A binder for this site on a RidA family protein from Alphaproteobacteria faces a mixed surface. Leucine, phenylalanine and valine side chains lie among glutamates, arginines and lysine, mostly on helices, so covering the nonpolar patches risks stranding a charge away from water.

The target's sequence is: MERLSSGSTWEERSGYSRAVVSNGFVFVSATAATGQDGEVLCKGDLHGQTRAIFLKLEEVLTRAGSGLDRVVQTRLYITDIARWAEAGRAHAEVFGDARPAMSLVHVLPFLDPDMLIEGELVAAVG

The starting binder, a nanobody, is: QVQLVESGGGLVQPGRSLRLSCAASGYEFSNYAMAWYRQAPGKQRELVASIFSKGFADYADSVKGRFTISRDNGKNTVYLQMNSLKPEDTAVYYCNVFASDYWGQGTQVTVSS

Predicted starting complex, target first:
Amino acid sequence: MERLSSGSTWEERSGYSRAVVSNGFVFVSATAATGQDGEVLCKGDLHGQTRAIFLKLEEVLTRAGSGLDRVVQTRLYITDIARWAEAGRAHAEVFGDARPAMSLVHVLPFLDPDMLIEGELVAAVG
Amino acid sequence: QVQLVESGGGLVQPGRSLRLSCAASGYEFSNYAMAWYRQAPGKQRELVASIFSKGFADYADSVKGRFTISRDNGKNTVYLQMNSLKPEDTAVYYCNVFASDYWGQGTQVTVSS
Repeated sequence: MERLSSGSTWEERSGYSRAVVSNGFVFVSATAATGQDGEVLCKGDLHGQTRAIFLKLEEVLTRAGSGLDRVVQTRLYITDIARWAEAGRAHAEVFGDARPAMSLVHVLPFLDPDMLIEGELVAAVG
Repeated sequence: QVQLVESGGGLVQPGRSLRLSCAASGYEFSNYAMAWYRQAPGKQRELVASIFSKGFADYADSVKGRFTISRDNGKNTVYLQMNSLKPEDTAVYYCNVFASDYWGQGTQVTVSS
């Protein structure tokens, strides 16, 4: 079992990893559309934030021996369910060929109200 | 060892163009998303453009329609074509493996009459 970090202080505070590799899969923690300095990317733009999340996750997947084309499951947590189609369109742009199992879940606001979405995924390794 | 080396910066007049290059080595370049950031004096670094390993691109609103990010996976190089440059584009531009701690040294772009 291999554990991957992205260096976030939240990982230490809450005792979690960015990703865990086990039994031929990588399991990736929910990730927000924030840049390297903690800034919210694509403010007000749910489509853009969804794509930004998957840009961030591509780095983690590659370190795990995987890639976006090997994703088998996604979960998207959005704060405004009426805008689901914007997240869905971004998801289709990234995963149209891979076609992972998908959940889209309506949630209460995140700590930063400019965060419109978080995303997590599972991918095959190898 | 991961290395990112930017080039192509310079002093130009408003309205002109520059093309930045970032030569990458020491990792599987074709499997990673890449980004250009910029930092003006006294300001935070800001994301300018990013590109998925498969070539899909995204842009900050301030540069959309003027800047184009592209990549050549055969040459391990990412580019930023900067058209219609404005004084507010003046900054040090950094190449970055997106969502990582790997940064280039930066190249200065100065847009001044």

Residues are numbered sequentially along each chain, not by an antibody scheme. Every structure and binding effect here is a model's educated guess, not a measurement. Each mutant is made from the best design so far, the incumbent, and compared with it. Residues belong to the binder unless assigned to the target.

What does N31K+A33G do in CDR1? The mutant is a better predicted binder and becomes the incumbent. K31 keeps the backbone hydrogen bond to target T62 and adds packing there. Position 33 trades packing on target L55 for a backbone hydrogen bond to target E58, perhaps because glycine allows a closer approach. Framework contacts with target Q36 and D37 are lost.

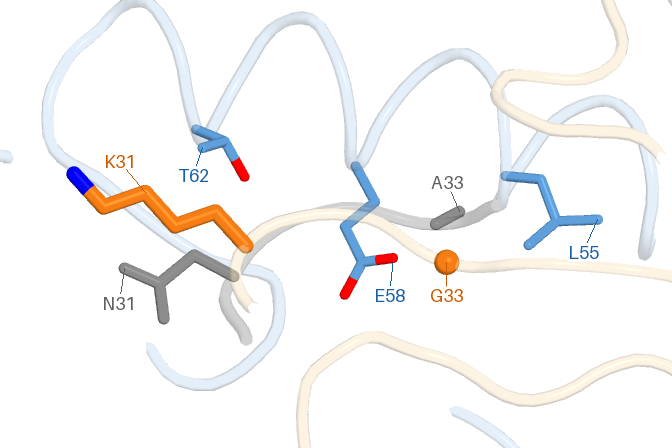
N31K+A33G near target L55, E58 and T62, with old side chains gray, new ones orange and target residues blue. These views use one predicted model apiece and draw its polar contacts as dashes; a bond that most other predictions lack is treated as absent in the text.

How does D58V fare in CDR2? It is predicted to be advantageous and is kept. In the incumbent, aspartate lies against target R51 but close to the like charge of target E93. Valine packs on both and makes a backbone hydrogen bond to R51, so relief of repulsion is a likely benefit.

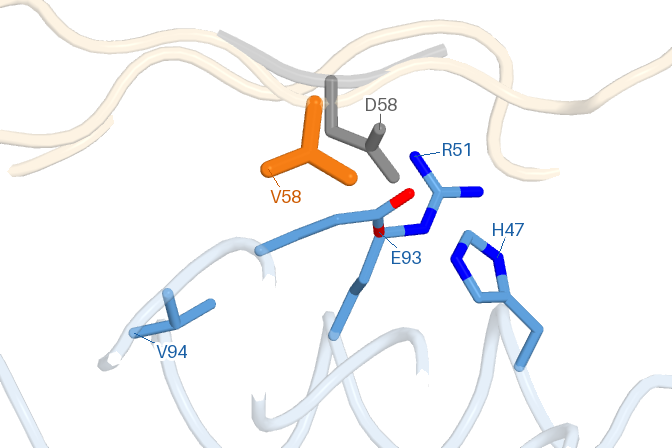
D58V beside target R51 and E93.

What about F52W+S53N, also in CDR2? This mutant scores far below the incumbent, and the model cannot place it reliably. F52 normally rests among target F54, L55, E58, L68 and V94, while S53 hydrogen-bonds to target E58. Either larger replacement could crowd this spot.

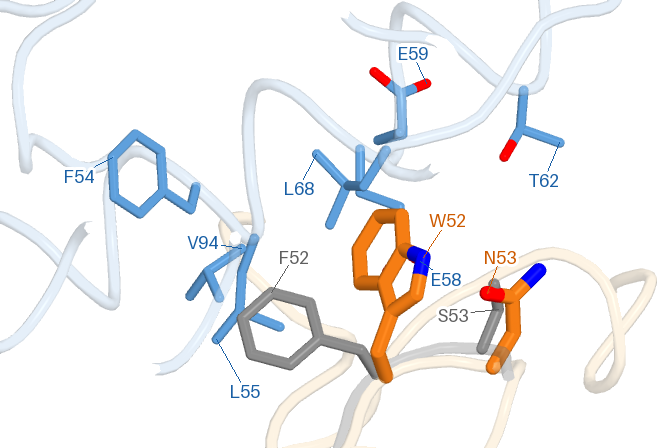
F52W+S53N overlaid on the incumbent's pose, near target F54, L55 and E58.

What follows from F56P in the same loop? It is expected to be a stronger binder and takes over as incumbent. Phenylalanine packs on target V94, whereas proline only grazes target E93 and V94. The contacts do not explain the gain, though proline may stiffen the loop.

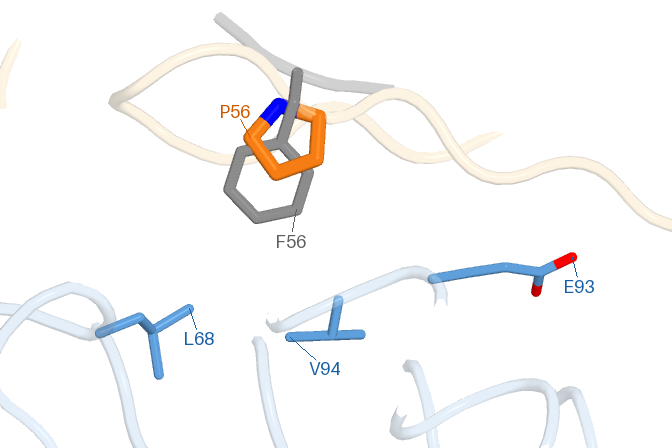
F56P beside target E93 and V94.

How does F52H+F98E compare? It is a far poorer predicted binder, with no dependable pose. Histidine brings polarity to the nonpolar patch around target F54 and L55. In CDR3, F98 now rests on target E59, which might repel a glutamate.

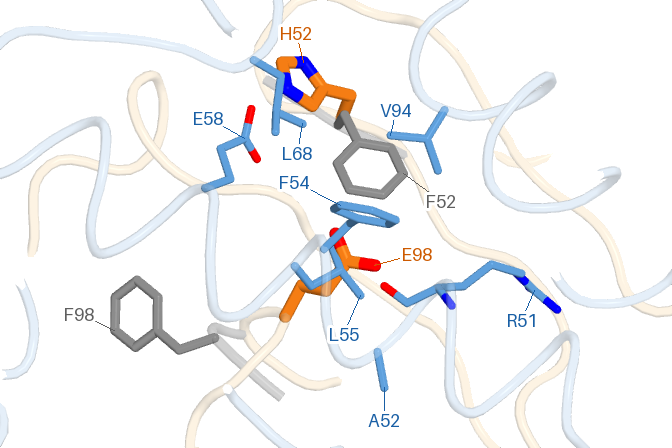
F52H+F98E overlaid on the incumbent's pose, near target F54 and L55.

What happens with F52L+A99L? The pair is predicted to be severely damaging. L52 retains most of phenylalanine's contacts but loses target F54. In CDR3, A99 packs on target A52 and K56, while the bulkier leucine finds no stable partner. Either loss could matter.

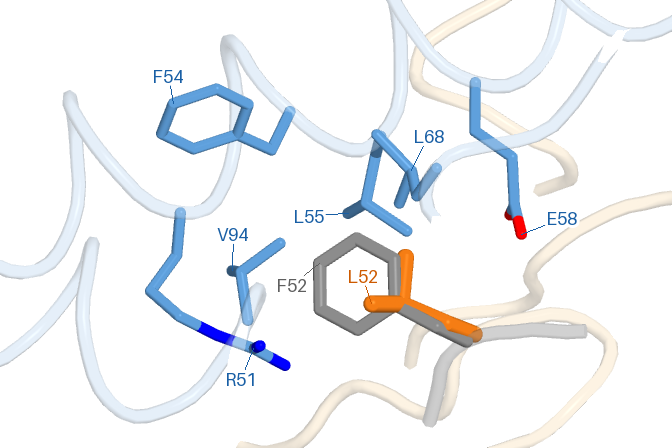
F52L among target F54, L55, L68 and V94.

Where does S53V+F98M land? It is predicted to be tolerated, scoring about level, and the incumbent stays. V53 keeps the backbone hydrogen bond to target E58 and packs where serine's hydroxyl bonded. M98 gives up packing on target E59 and just brushes target L55 and K56. Neither original side chain seems indispensable.

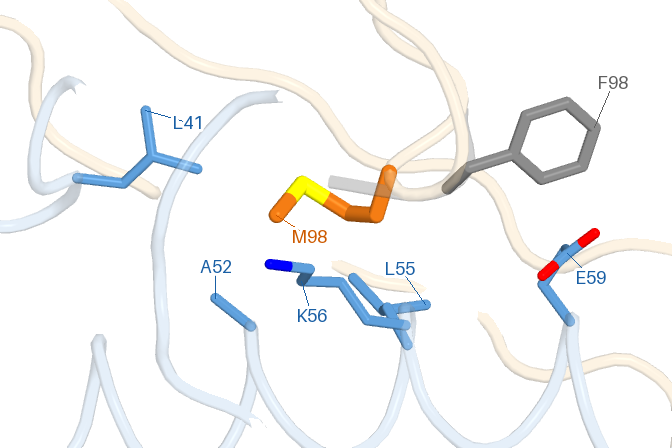
F98M near target L55, K56 and E59.

What comes of K31S+G33R+P56L? The mutant is expected to be a much weaker binder, and its placement is uncertain. Arginine may not fit where G33 approaches target E58, despite its complementary charge. Shortening K31 at target T62 or replacing P56 near target V94 could also contribute.

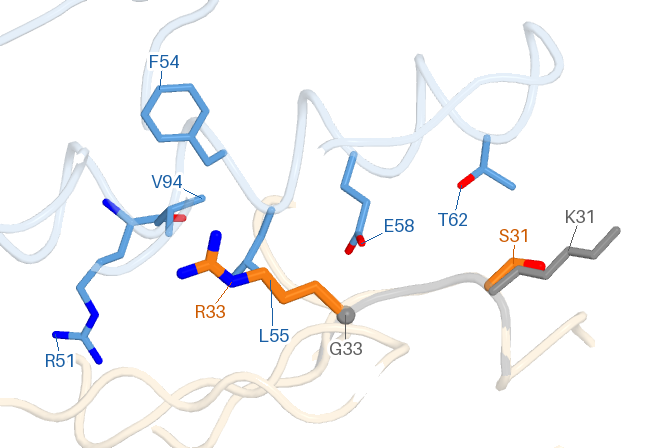
G33R and K31S overlaid on the incumbent's pose, near target E58 and T62.

And I51M+S53G+P56L, all in CDR2? This scores about even and is not kept. Position 51 still skims target L55, G53 retains only its backbone bond to target E58, and L56 packs on target V94. That packing may offset losses elsewhere, including CDR1's backbone bonds to target E58 and T62.

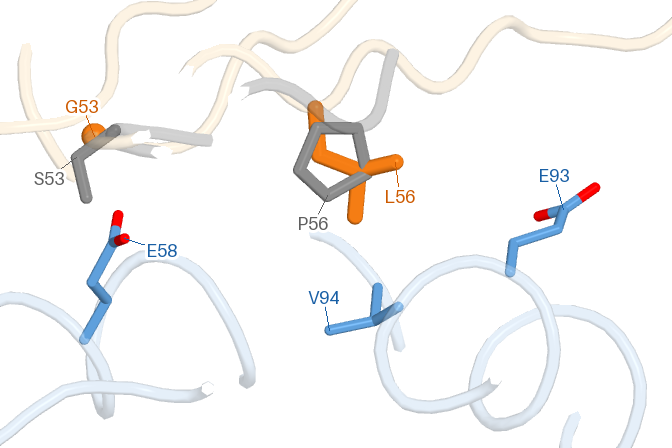
P56L and S53G near target E58, E93 and V94.

What is the effect of S53Y+K54D? It is a much poorer predicted binder, without a trustworthy pose. Tyrosine replaces the small serine bonded to target E58. K54 forms a salt bridge with target D69, and aspartate would plausibly turn that attraction into repulsion.

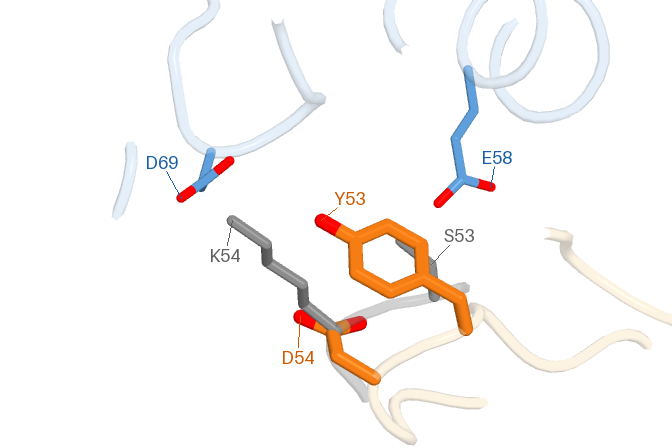
S53Y+K54D near target E58 and D69.

How does the model judge G33N+S53K+F98E? It scores far below the incumbent and has no settled position on the target. Both small residues bonded to target E58 grow larger, and glutamate again replaces the ring on target E59. Crowding and repulsion are both possible causes.

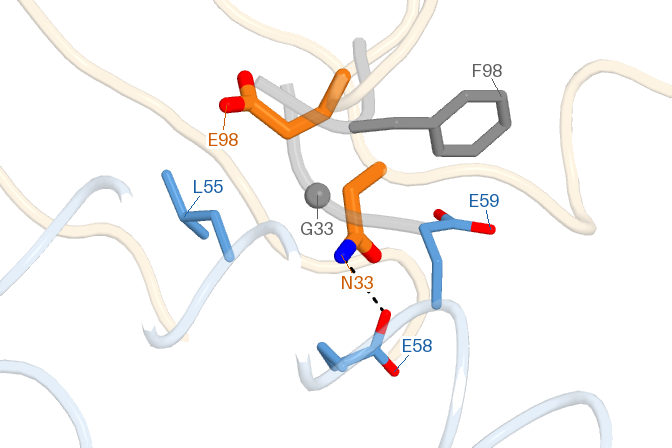
F98E and G33N overlaid on the incumbent's pose, near target E58 and E59.

What about F52L+Y59L in CDR2? It is expected to be a weaker binder. L52 again misses target F54, and L59 loses tyrosine's light touch on target H47 and R51. In the framework, Q44 gains a hydrogen bond to target K43's backbone, but K64 loses a salt bridge to target E93.

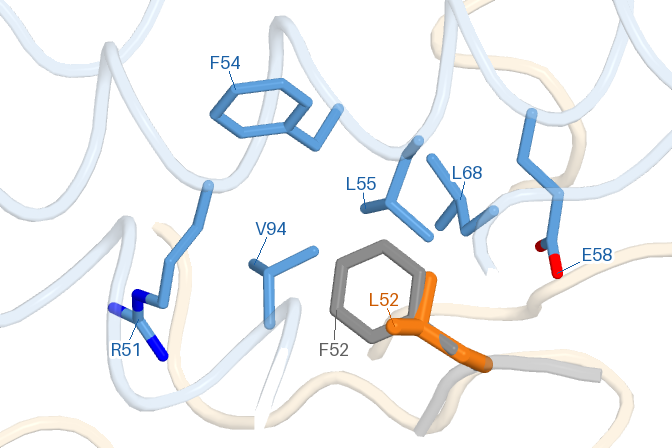
F52L near target F54, L55 and E58.

What does S50H do at the start of CDR2? It is predicted to be damaging. Histidine packs on target R51 and L55, which serine hardly reaches, but V58 loses its backbone bond to R51 and A99 leaves target A52. The added bulk apparently displaces its neighbors.

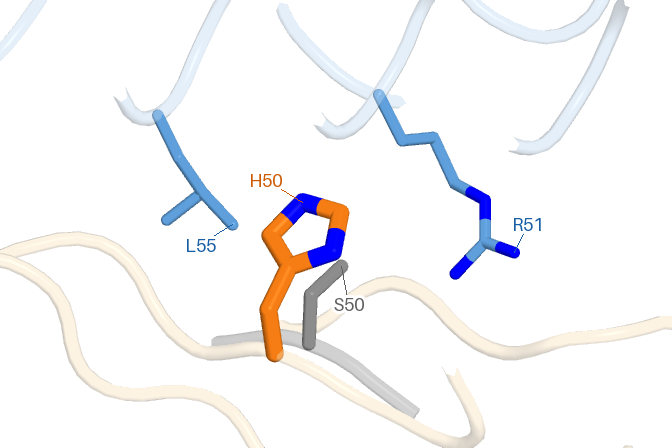
S50H beside target R51 and L55.

How does Y32N+G33L turn out in CDR1? It is expected to be a far weaker binder, and no convincing pose emerges. Asparagine removes the ring lying on target E59 and T62, while leucine may obstruct the backbone's approach to target E58.

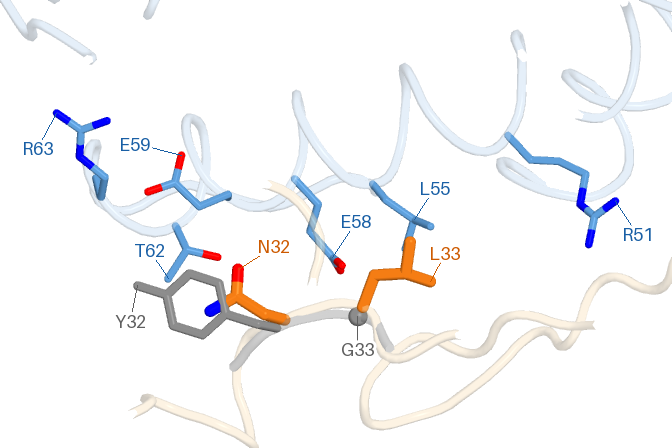
Y32N+G33L overlaid on the incumbent's pose, near target E58, E59 and T62.

What results from F52L+K54I+P56I? It scores above the incumbent and replaces it. The pose shifts, with L52 packing only on target F54 and L55. I54 trades the salt bridge to target D69 for packing on target V94, and I56 lies against target R51, E93 and V94. A57 gains a backbone bond to R51, and V58 reaches L55. Earlier mutants with L52 scored lower, so its nonpolar neighbors may compensate here, though no edit is isolated.

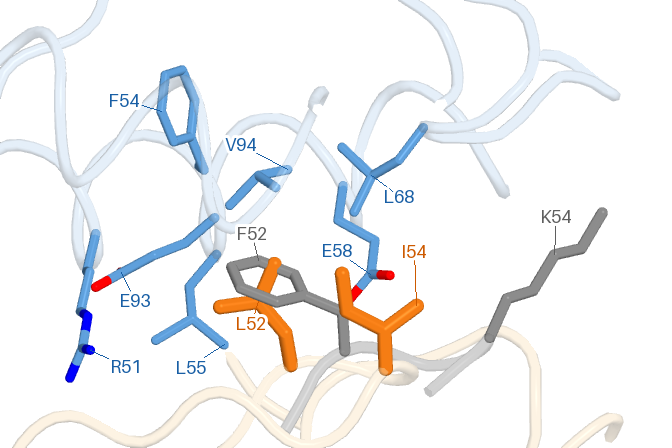
F52L and K54I near target F54, L55 and V94.

Where does I51V stand? It is predicted to be tolerated, with no real change, and is not adopted. Both side chains only skim target L55, which S50 now packs against. Position 51 seems peripheral to the interface.

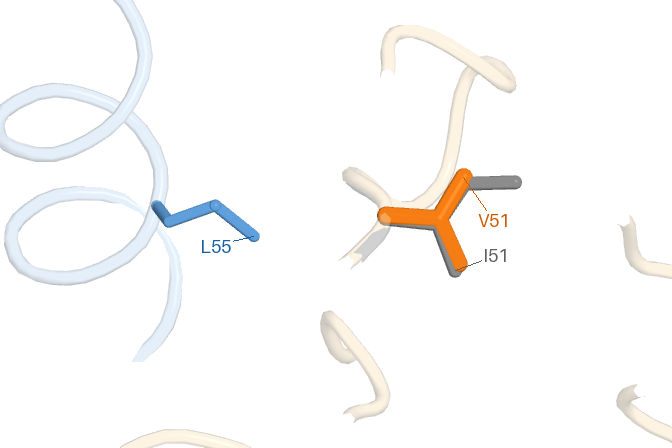
I51V near target L55.

What happens with Y32K+L52N+I56P? It is a far poorer predicted binder that the model cannot dock with confidence. The edits remove tyrosine from target T62, put an amide at target F54 and L55, and withdraw isoleucine from target R51, E93 and V94. Proline suited the earlier pose but may not suit this one.

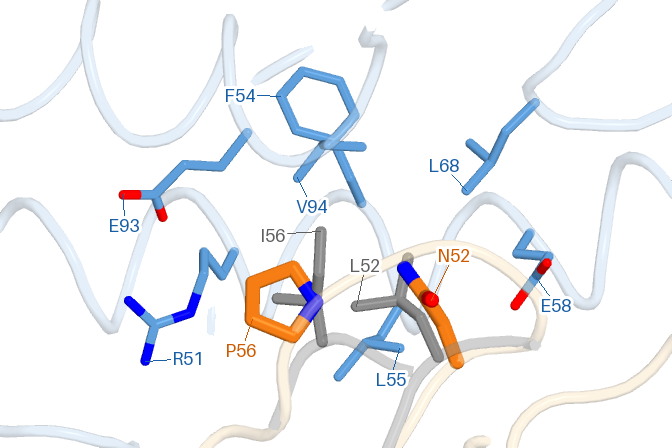
L52N and I56P near target F54, L55 and V94.

How does L52M+S53K+V58Q perform? It is predicted to be strongly damaging. M52 adds packing on target V94 as I54 loses it. K53 keeps the backbone bond to target E58 but packs there instead of forming a salt bridge. Q58 leaves target L55 and bonds to target G48's backbone. With further contacts gained elsewhere, so large a drop is hard to explain.

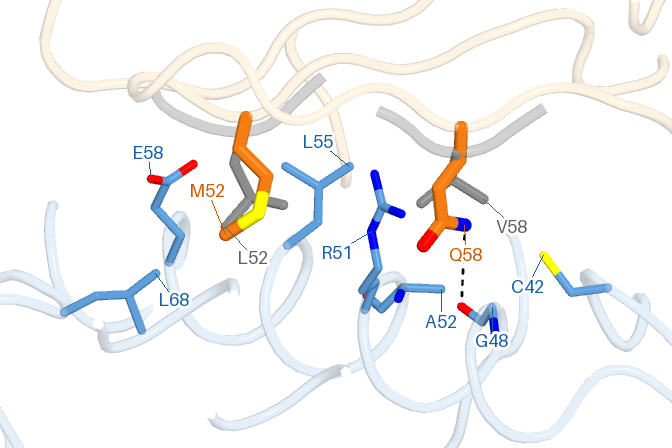
L52M and V58Q near target G48, R51 and L55.

What does G33A do in CDR1? This return to the starting residue scores below the incumbent. Alanine packs on target L55 again but forfeits the backbone bond to target E58, and V58 and S100 also lose contacts. Made alone, the edit suggests that even a methyl group hinders this close approach.

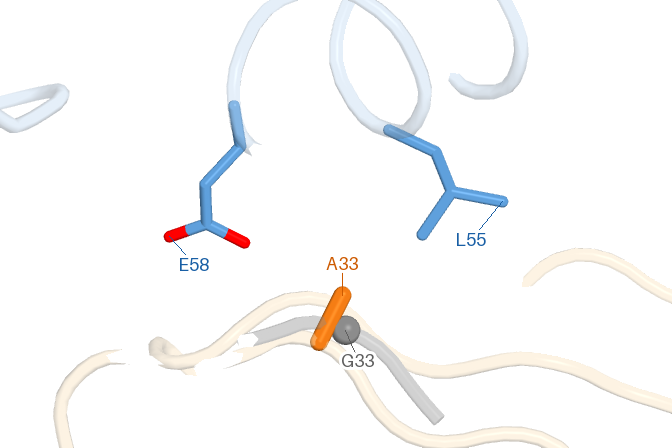
G33A beside target L55 and E58.

The best design overall carries N31K+A33G+F52L+K54I+F56I+D58V. It is expected to be a much stronger binder than the start, with a confidently modelled interface.

Its sequence is: QVQLVESGGGLVQPGRSLRLSCAASGYEFSKYGMAWYRQAPGKQRELVASILSIGIAVYADSVKGRFTISRDNGKNTVYLQMNSLKPEDTAVYYCNVFASDYWGQGTQVTVSS

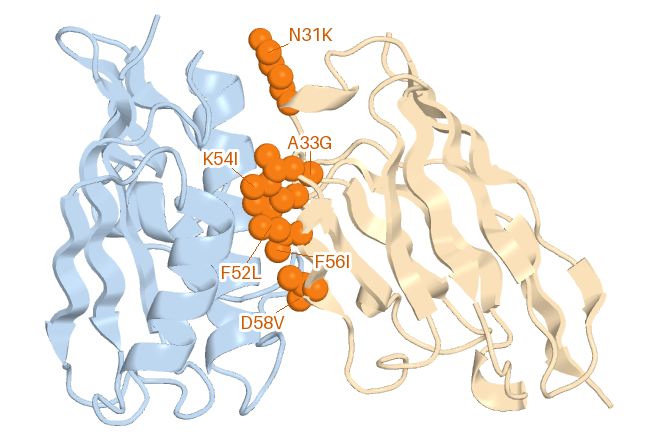
The final complex, target pale blue and binder pale orange, with side chains that differ from the start as orange spheres.

For this target, the predictions favor a nonpolar CDR2 face held by backbone hydrogen bonds. Leucine at 52 covers target F54 and L55, isoleucines at 54 and 56 meet target V94, and valine at 58 lies on target R51 and L55, with A57 bonding to R51. Glycine at 33 and a small residue at 53 bond to target E58, while K31 and Y32 engage target T62. Around this core, F98 packs on target L55 and K56, and K64 pairs with target D45.

The predictions disfavor a side chain at 33, histidine's bulk at 50 and an acid at 58 near target E93. Polar residues at 52, large ones at 53 and glutamate at 98 also look risky, though they appear only alongside other edits. Added packing seems least useful when it costs a backbone hydrogen bond.